# Minibinder design against a Winogradskyella SH3b domain-containing protein

The target was an SH3b domain-containing protein from Winogradskyella sp. J14-2.

Target sequence: MFNSLLAQQNDNQDCEFKPFEVYINDTDIYSNLRDAPNGDIVFKINNKLSDNSVLTVIGYKNGWFKVNEINGIYYNFTLSDVEVWIHQSIVDTAFTYSTDLLDKPKGKKVVTIPQETTGGFSILDMHCNWIKLKTKDGTGWVPSEKLCGSPVTTCP

Starting binder sequence: SLEEIIEKAEEMYEEIDTSNLGNPDVYELYSIVLGFLVFQPEEPGVFSDSQVNMFEEMAKSDYEPSREFGKEIVELIKEL

Predicted complex (target, then binder):
Amino acid sequence: MFNSLLAQQNDNQDCEFKPFEVYINDTDIYSNLRDAPNGDIVFKINNKLSDNSVLTVIGYKNGWFKVNEINGIYYNFTLSDVEVWIHQSIVDTAFTYSTDLLDKPKGKKVVTIPQETTGGFSILDMHCNWIKLKTKDGTGWVPSEKLCGSPVTTCP
Amino acid sequence: SLEEIIEKAEEMYEEIDTSNLGNPDVYELYSIVLGFLVFQPEEPGVFSDSQVNMFEEMAKSDYEPSREFGKEIVELIKEL
Repeated sequence: MFNSLLAQQNDNQDCEFKPFEVYINDTDIYSNLRDAPNGDIVFKINNKLSDNSVLTVIGYKNGWFKVNEINGIYYNFTLSDVEVWIHQSIVDTAFTYSTDLLDKPKGKKVVTIPQETTGGFSILDMHCNWIKLKTKDGTGWVPSEKLCGSPVTTCP
Repeated sequence: SLEEIIEKAEEMYEEIDTSNLGNPDVYELYSIVLGFLVFQPEEPGVFSDSQVNMFEEMAKSDYEPSREFGKEIVELIKEL
């Protein structure tokens, strides 16, 4: 439990990525999944047939999310046998609870997003377990543990 | 070919009567077929091990429509 104190001085990245959920919000018929950040396309998601597929993300690098699970109403895919990445610009996220957006990780409140705010929140950046969101009510940072992958489901 | 596999999955998708999804065998077939059509490999021969295993287990199903479909897909995958 003292791992944060064991981090290296100038590379003290003891923050850990906490998995969270996003959903596809892409105007194209197919959303691309790649073998690396900005890598080659290896799979695609057919948005004409998708039921707002929810993706579990387990990593972030330079605007790309690493995905290990894809869920729909009728399907669930675990991707532990492949490495798959999706660009942050074609996924959105949501809350199920009223949540404050901060001006920086652990910073000051900029705006409170009410629980009943509609629409998905665009993802602009991420650092450790903090995610920068753009919403109609403002832009700011929130812990990823506050997120829910779909606005129509109840998050734990 | 990948195109043949997708066409077979599309044919099965159109054959499944979704009013019967209360039947676990129909539900499982539908979920596998729809899931594949939603989440496709980009190139022939680029299937995840999970996708291949899913069709191989389907080919062993006690439910004849799933078994026959799974066997067809597994054979087409081997031809890639």

All structures and effects on binding were computed, not measured.

## The second helix and the paired strand

Trial 1 combined p.Tyr27Trp, p.Leu34Val, p.Gln40Glu and p.Val46Ile, a large predicted regression from the starting binder. Shortening Leu34 to valine kept contact with target Tyr74 but gave up its neighbour Tyr75. Binder residue 46 shifted from target Val42 to Phe43, and binder Ser50 lost its backbone hydrogen bond to target Asp81. Trp27 still met target Tyr74, and Glu40 kept the backbone pairing with target Lys44. No single substitution could be blamed.

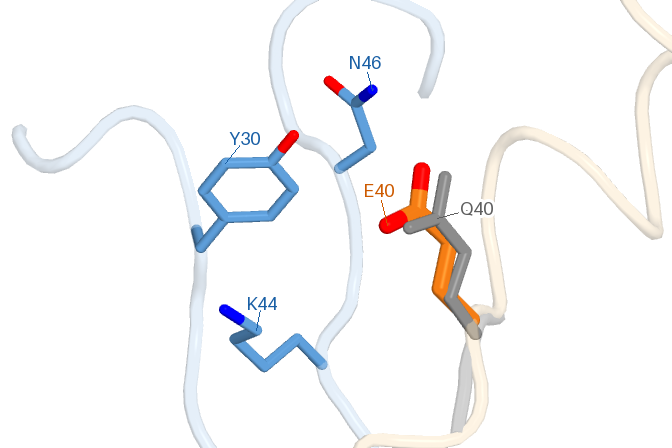
Close-up of p.Gln40Glu, with the old side chain gray, the new one orange, and target Tyr30, Lys44 and Asn46 blue. Only one of the repeated predictions is pictured each time, with dashes for its possible hydrogen bonds; the text counts only contacts that most of the models share.

In trial 2, the predicted outcome for p.Phe39Ile, p.Gln40Ser, p.Glu42Ser and p.Asp62Pro was a wash against the start. Ile39 kept phenylalanine's contacts with target Phe43, Ile70 and Phe77, but not Leu33 or Leu79. Ser42 traded a salt bridge to target Lys44 for hydrogen bonds to the backbone of target Ile41 and Val42, perhaps an even exchange. Ser40 preserved the strand pairing, and Pro62 lay in a loop without lasting target contact.

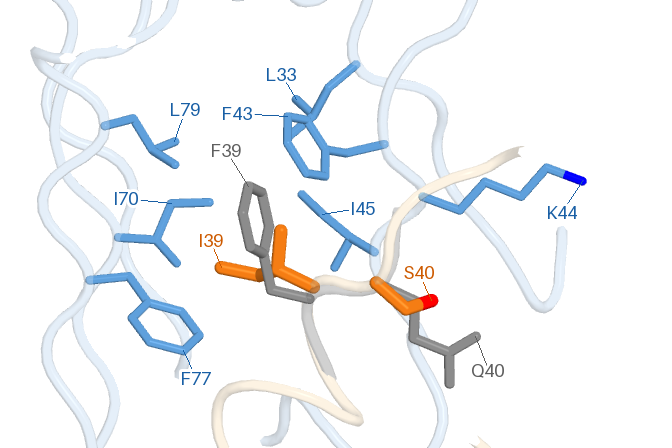
Substitutions p.Phe39Ile and p.Gln40Ser beside target Phe43, Lys44, Ile70 and Phe77.

Trial 3, p.Leu34Val with p.Leu37Met, was predicted to be affinity-reducing relative to the start. Met37 rested against target Leu49 as leucine had, but Val34 lost target Tyr75 and only grazed Tyr74. Binder Ser50 again lost its backbone bond to target Asp81. Valine may have been too short to cover the tyrosine rings, though it was never tested alone.

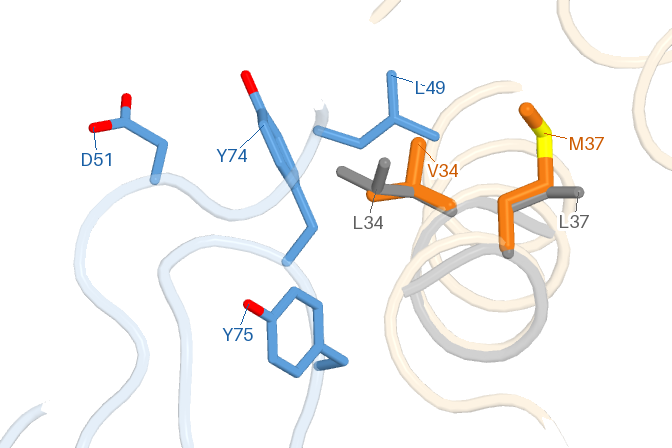
Substitutions p.Leu34Val and p.Leu37Met beside target Leu49, Tyr74 and Tyr75.

## The loop and the third helix

Trial 4 evaluated p.Glu42Gln, p.Ser48Thr, p.Asp49Pro and p.Gln51Tyr, and the result was modelled as a tighter binder than the start. In the loop, Gln42 gave up the salt bridge but lay along target Ile41 through Lys44. In the third helix, Pro49 removed a negative charge beside target Asp81, and Thr48 hydrogen-bonded to that aspartate, which serine had only brushed. Tyr51 reached target Phe77, whereas glutamine had hardly engaged the target. Less repulsion and added aromatic contact were both plausible contributors. This design became the current lead, carrying all four substitutions forward.

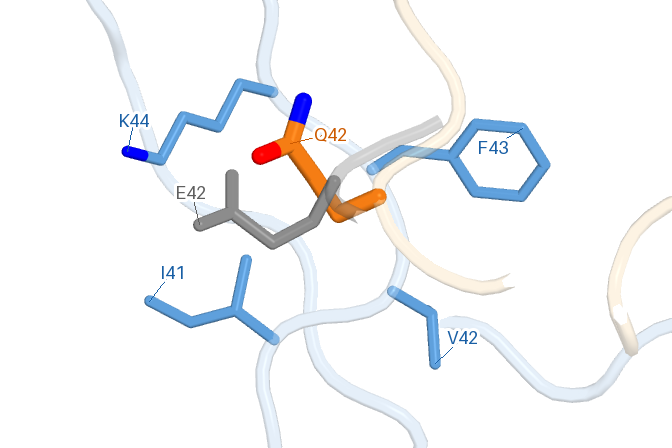
Substitution p.Glu42Gln beside target Ile41, Val42, Phe43 and Lys44.

## Around target Leu49 and Tyr74

Trial 5 introduced p.Leu37Lys and p.Glu43Asp, a large computed regression from the current lead. The new residues still met target Leu49 and Val42, respectively, but lysine put a charge beside a hydrophobic side chain, probably a poor match. Elsewhere, binder Tyr27 lost its contact and Ser31 its hydrogen bond with target Tyr74, while binder Phe39 parted from target Leu33.

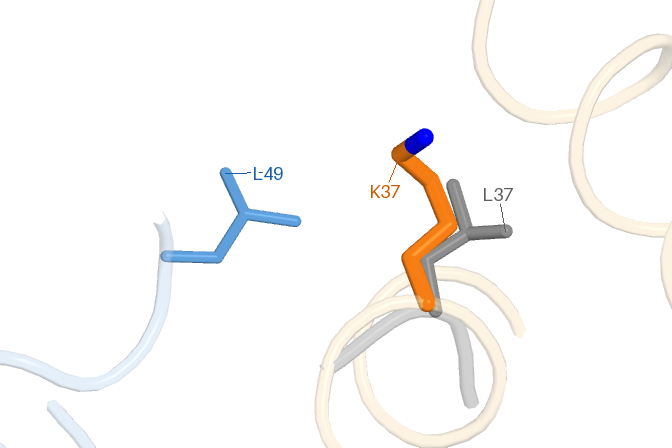
Substitution p.Leu37Lys beside target Leu49.

For p.Tyr30Arg and p.Glu43Leu in trial 6, predicted binding came out about level with the current lead. Arg30 and Leu43 only skimmed their predecessors' partners, target Tyr74 and Val42. Binder Leu21, Tyr27 and Ser31 also lost interactions with target Tyr74, but binder Phe39 gained target Ile45 and Tyr75, which may have compensated.

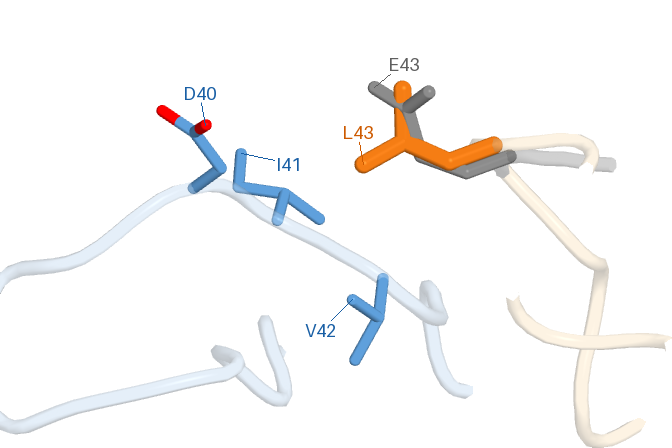
Substitution p.Glu43Leu beside target Asp40, Ile41 and Val42.

Trial 7, comprising p.Leu21Phe, p.Tyr30Trp, p.Leu37Met and p.Pro41Ala, was predicted to be strongly affinity-reducing. In the current lead, Leu21 and Tyr30 had touched target Tyr74, Leu37 had met target Leu49, and Pro41 had rested on target Phe43. The variant could not be placed reliably, so its contacts offered no explanation.

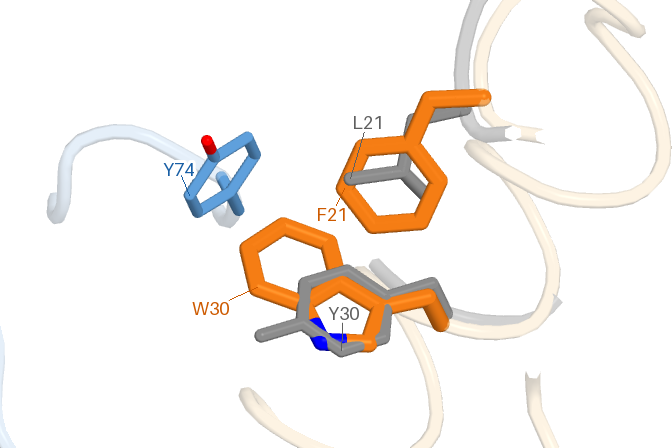
Substitutions p.Tyr30Trp and p.Leu21Phe, overlaid on the earlier pose beside target Tyr74.

## The hydrophobic patch and its flanks

Trial 8 tested p.Phe39Leu and p.Ser50Leu, giving a binder expected to hold more tightly than the current lead. On the strand, the smaller Leu39 kept target Phe43, Ile70 and Phe77 while releasing Leu33 and Leu79. From the third helix, Leu50 exchanged serine's hydrogen bond to target Asp81 for nonpolar contact with target Phe43, Phe77 and Leu79. The leucines probably covered this patch better together, though their contributions were not separated. Both were carried forward in the current lead.

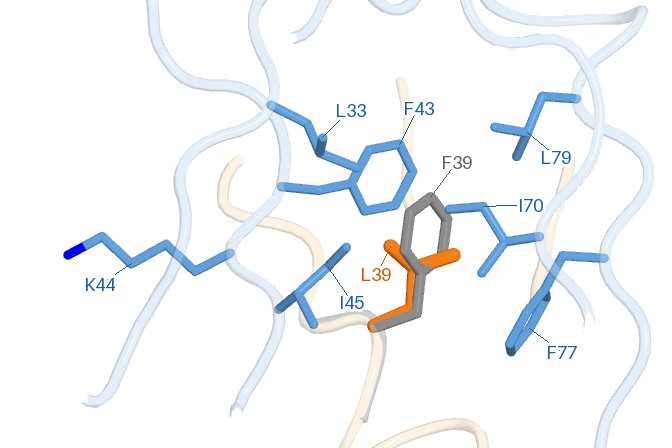
Substitution p.Phe39Leu among target Leu33, Phe43, Ile70, Phe77 and Leu79.

Trial 9 paired p.Leu37His with p.Gln40His, a steep predicted regression from the current lead. Leu37 had covered target Leu49, and Gln40 had paired with the backbone of target Lys44. No dependable complex emerged, so a mismatch between polar histidine and the target's leucine remained conjecture.

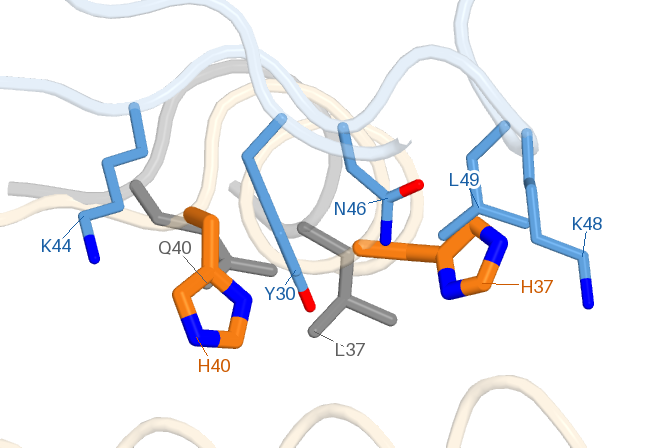
Substitutions p.Gln40His and p.Leu37His, overlaid on the earlier pose beside target Lys44 and Leu49.

In trial 10, the computed outcome for p.Tyr13Pro, p.Tyr30His, p.Val38Ala and p.Leu50Met was a heavy loss against the current lead. The replaced residues had spanned target Leu49, Tyr74 and the hydrophobic patch, with binder Val38 also bonding to the backbone of target Asn46. The new binding arrangement was uncertain. Proline may have disrupted the first helix, and alanine offered less surface to bury than valine.

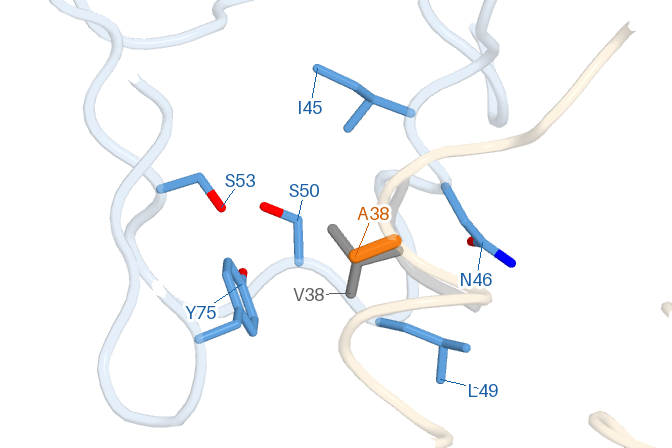
Substitution p.Val38Ala, overlaid on the earlier pose beside target Asn46, Leu49, Ser50 and Tyr75.

Trial 11, with p.Tyr27Arg, p.Leu34Lys, p.Leu39Ile and p.Gln42Ser, was modelled as sharply affinity-reducing. Arg27 left target Tyr74, and Lys34 abandoned target Tyr74 and Tyr75 for a salt bridge with Asp51. Ile39 kept leucine's partners, while Ser42 added hydrogen bonds to the target backbone but lost target Phe43 and Lys44. The new polar bonds apparently could not replace the lost packing.

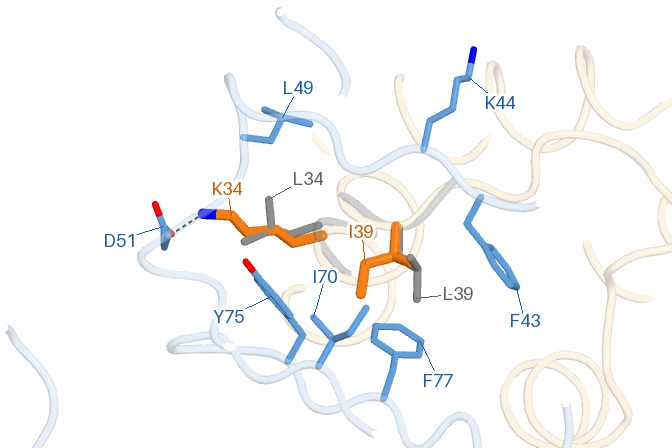
Substitutions p.Leu39Ile and p.Leu34Lys beside target Phe43, Asp51, Tyr75 and Phe77.

Trial 12 evaluated p.Gly35Ala, p.Pro41Tyr, p.Glu43Arg and p.Leu50Ile, yielding a far looser predicted binder than the current lead. Gly35 had sat at the edge of target Tyr75 and Phe77, Glu43 had met target Val42, and Pro41 and Leu50 had shared target Phe43. Crowding around these rings was possible, but there was no trustworthy structure to confirm it.

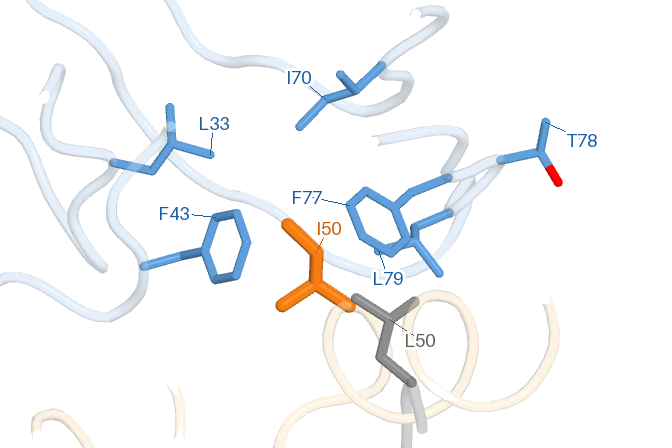
Substitution p.Leu50Ile beside target Phe43, Phe77 and Leu79.

Trial 13 brought together p.Tyr30Val, p.Leu34Phe, p.Leu39Trp and p.Val46Ile, a large predicted step down from the current lead. Trp39 lost target Phe77 and reached Ile45 and Tyr75 instead, while Phe34 swapped target Tyr75 for Leu49. Val30 scarcely reached target Tyr74, and Ile46 kept valine's partners. Binder Tyr13 and Leu37 both came off target Leu49, suggesting that the larger rings disturbed the surrounding fit.

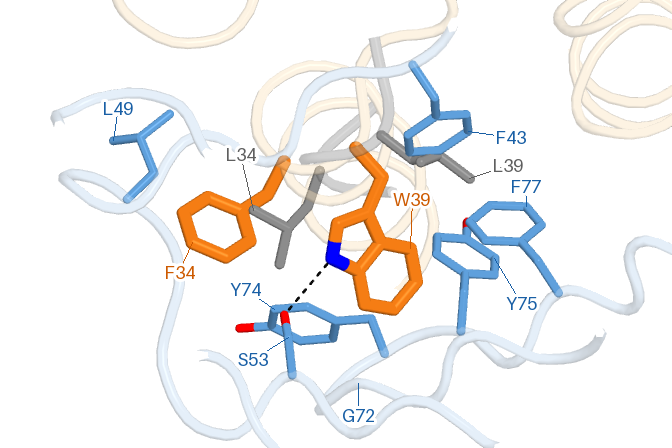
Substitutions p.Leu39Trp and p.Leu34Phe beside target Phe43, Leu49, Tyr74 and Tyr75.

For p.Gly35Pro and p.Gln42His in trial 14, the modelled outcome was a major loss against the current lead. Pro35 met target Tyr75 and Phe77 more fully than glycine had, but binder Ser31 and Leu34 lost target Tyr74 and Tyr75, respectively. Proline lacks a backbone amide hydrogen and may have distorted the second helix. His42 kept the backbone pairing but lost target Phe43 and Lys44.

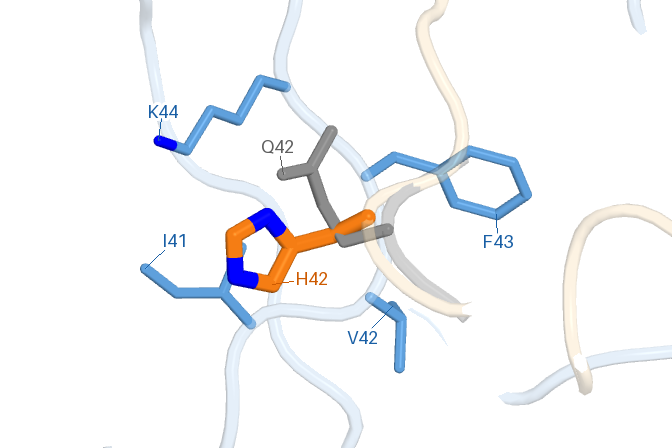
Substitution p.Gln42His beside target Ile41, Val42, Phe43 and Lys44.

## The binder strand and its neighbours

Trial 15, p.Leu37Tyr with p.Leu39Ala, was computed to be affinity-reducing. Tyr37 stayed against target Leu49, but Ala39 retained only target Phe77, losing Phe43 and Ile70. A methyl group probably left the hydrophobic patch underfilled, although binder Ser31, Val38 and Val46 lost contacts too.

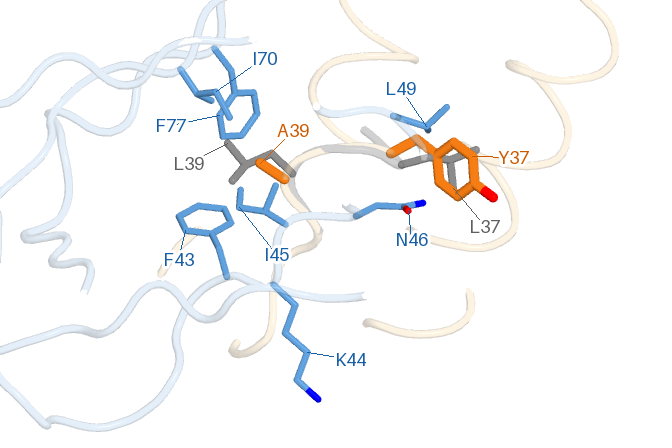
Substitutions p.Leu39Ala and p.Leu37Tyr beside target Phe43, Leu49, Ile70 and Phe77.

Trial 16 tested p.Leu39Gln, p.Pro41Glu, p.Gln42Met and p.Leu50Arg, and the result was expected to bind much more loosely than the current lead. Each replaced residue had touched target Phe43. The variant's placement was unresolved, but burying polar and charged groups against that hydrophobic surface would probably have been costly.

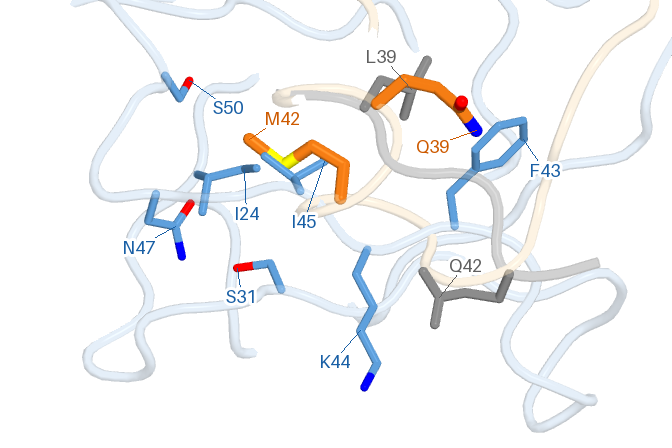
Substitutions p.Gln42Met and p.Leu39Gln, overlaid on the earlier pose beside target Phe43, Lys44 and Ile45.

Trial 17 combined p.Leu39Ile and p.Val46Leu, a severe predicted regression from the current lead. Leu39 had occupied the hydrophobic patch, and Val46 had fitted against target Val42, Phe43 and Val82. No reliable complex was available to explain the result. Ile39 had been tolerated in trial 2, so the trouble may have lain with the larger Leu46, or with isoleucine's shape in a design that now included Leu50.

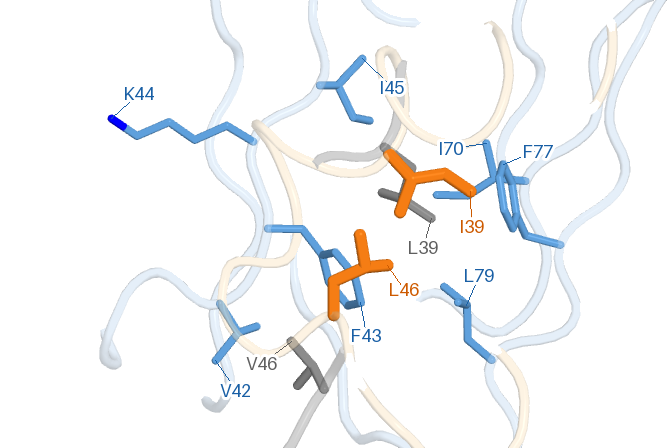
Substitutions p.Leu39Ile and p.Val46Leu, overlaid on the earlier pose beside target Val42, Phe43 and Phe77.

In trial 18, the predicted outcome for p.Tyr27Phe, p.Gln40Arg, p.Glu43Lys and p.Pro49Ala was a wash, and the current lead stayed. Phe27 held target Tyr74 without a hydroxyl, and Ala49 remained as peripheral as proline. Arg40 kept the strand pairing and added a hydrogen bond to target Tyr30, while Lys43 removed a like charge near target Asp35. The contacts did not explain why no gain followed.

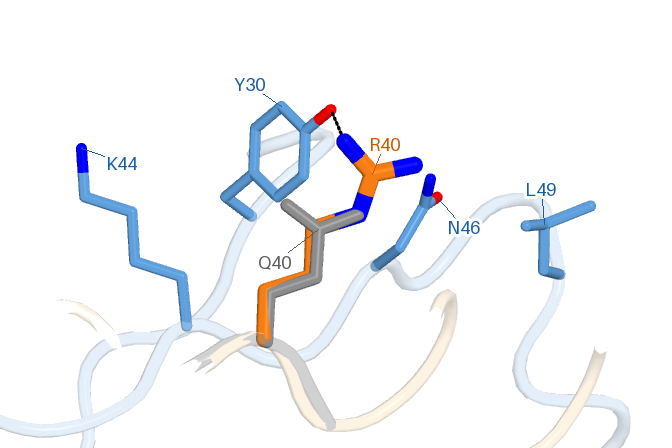
Substitution p.Gln40Arg beside target Tyr30, Lys44 and Asn46.

Trial 19, comprising p.Tyr13Leu, p.Gly35Arg, p.Leu39Thr and p.Tyr51Met, was predicted to be strongly affinity-reducing. Tyr13 had met target Leu49, while binder Gly35, Leu39 and Tyr51 had lain around target Phe77. The binding geometry was doubtful, leaving arginine's bulk and threonine's smaller, more polar side chain only as possible causes.

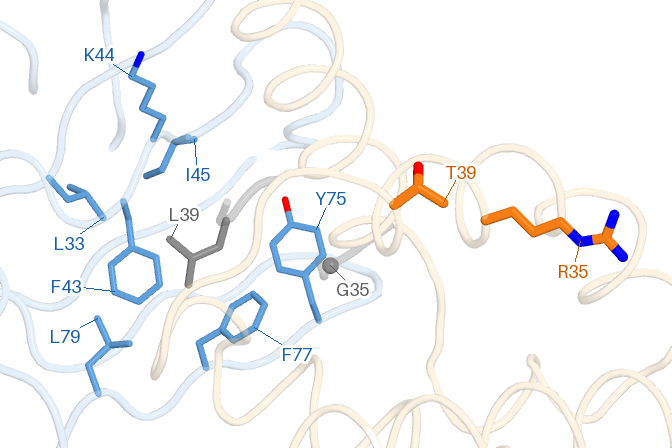
Substitutions p.Leu39Thr and p.Gly35Arg, overlaid on the earlier pose beside target Phe43, Tyr75 and Phe77.

## The whole interface

The best design came from trial 8 and carried p.Phe39Leu, p.Glu42Gln, p.Ser48Thr, p.Asp49Pro, p.Ser50Leu and p.Gln51Tyr. Its interface was modelled with confidence, and it was predicted to bind far better than the start.

Final binder sequence: SLEEIIEKAEEMYEEIDTSNLGNPDVYELYSIVLGFLVLQPQEPGVFTPLYVNMFEEMAKSDYEPSREFGKEIVELIKEL

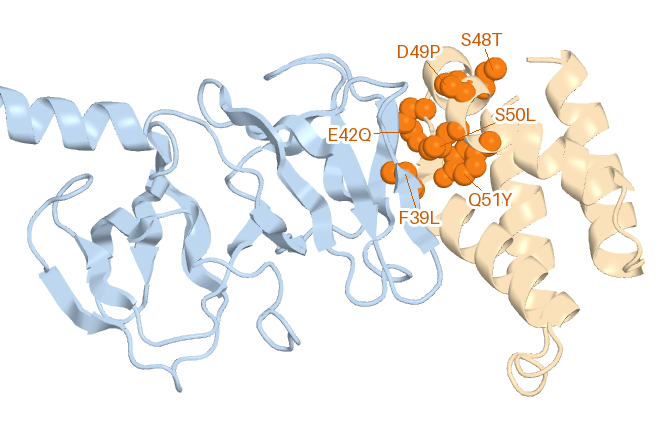
The final complex, with the target pale blue, the binder pale orange, and side chains differing from the start as orange spheres.

The predictions favored hydrophobic coverage of target Phe43, Ile70, Phe77 and Leu79, supplied by binder Leu39 and Leu50 with Pro41, Val46 and Tyr51 around them. They also favored keeping binder Leu34, Leu37 and Val38, flanked by aromatic residues, against target Leu49, Tyr74 and Tyr75. Backbone hydrogen bonds from binder positions 38, 40 and 42 aligned the chains. Side chains at binder positions 40, 42 and 43 had some latitude, and an uncharged residue at 49 appeared to suit the neighbourhood of target Asp81.

Because substitutions always came in groups, preferences at single positions remained inferences. Within that limit, the predictions favored avoiding charge at binder positions 34, 37 and 50, valine at 34, very small, polar or oversized residues at 39, proline at 13, and replacement of Gly35.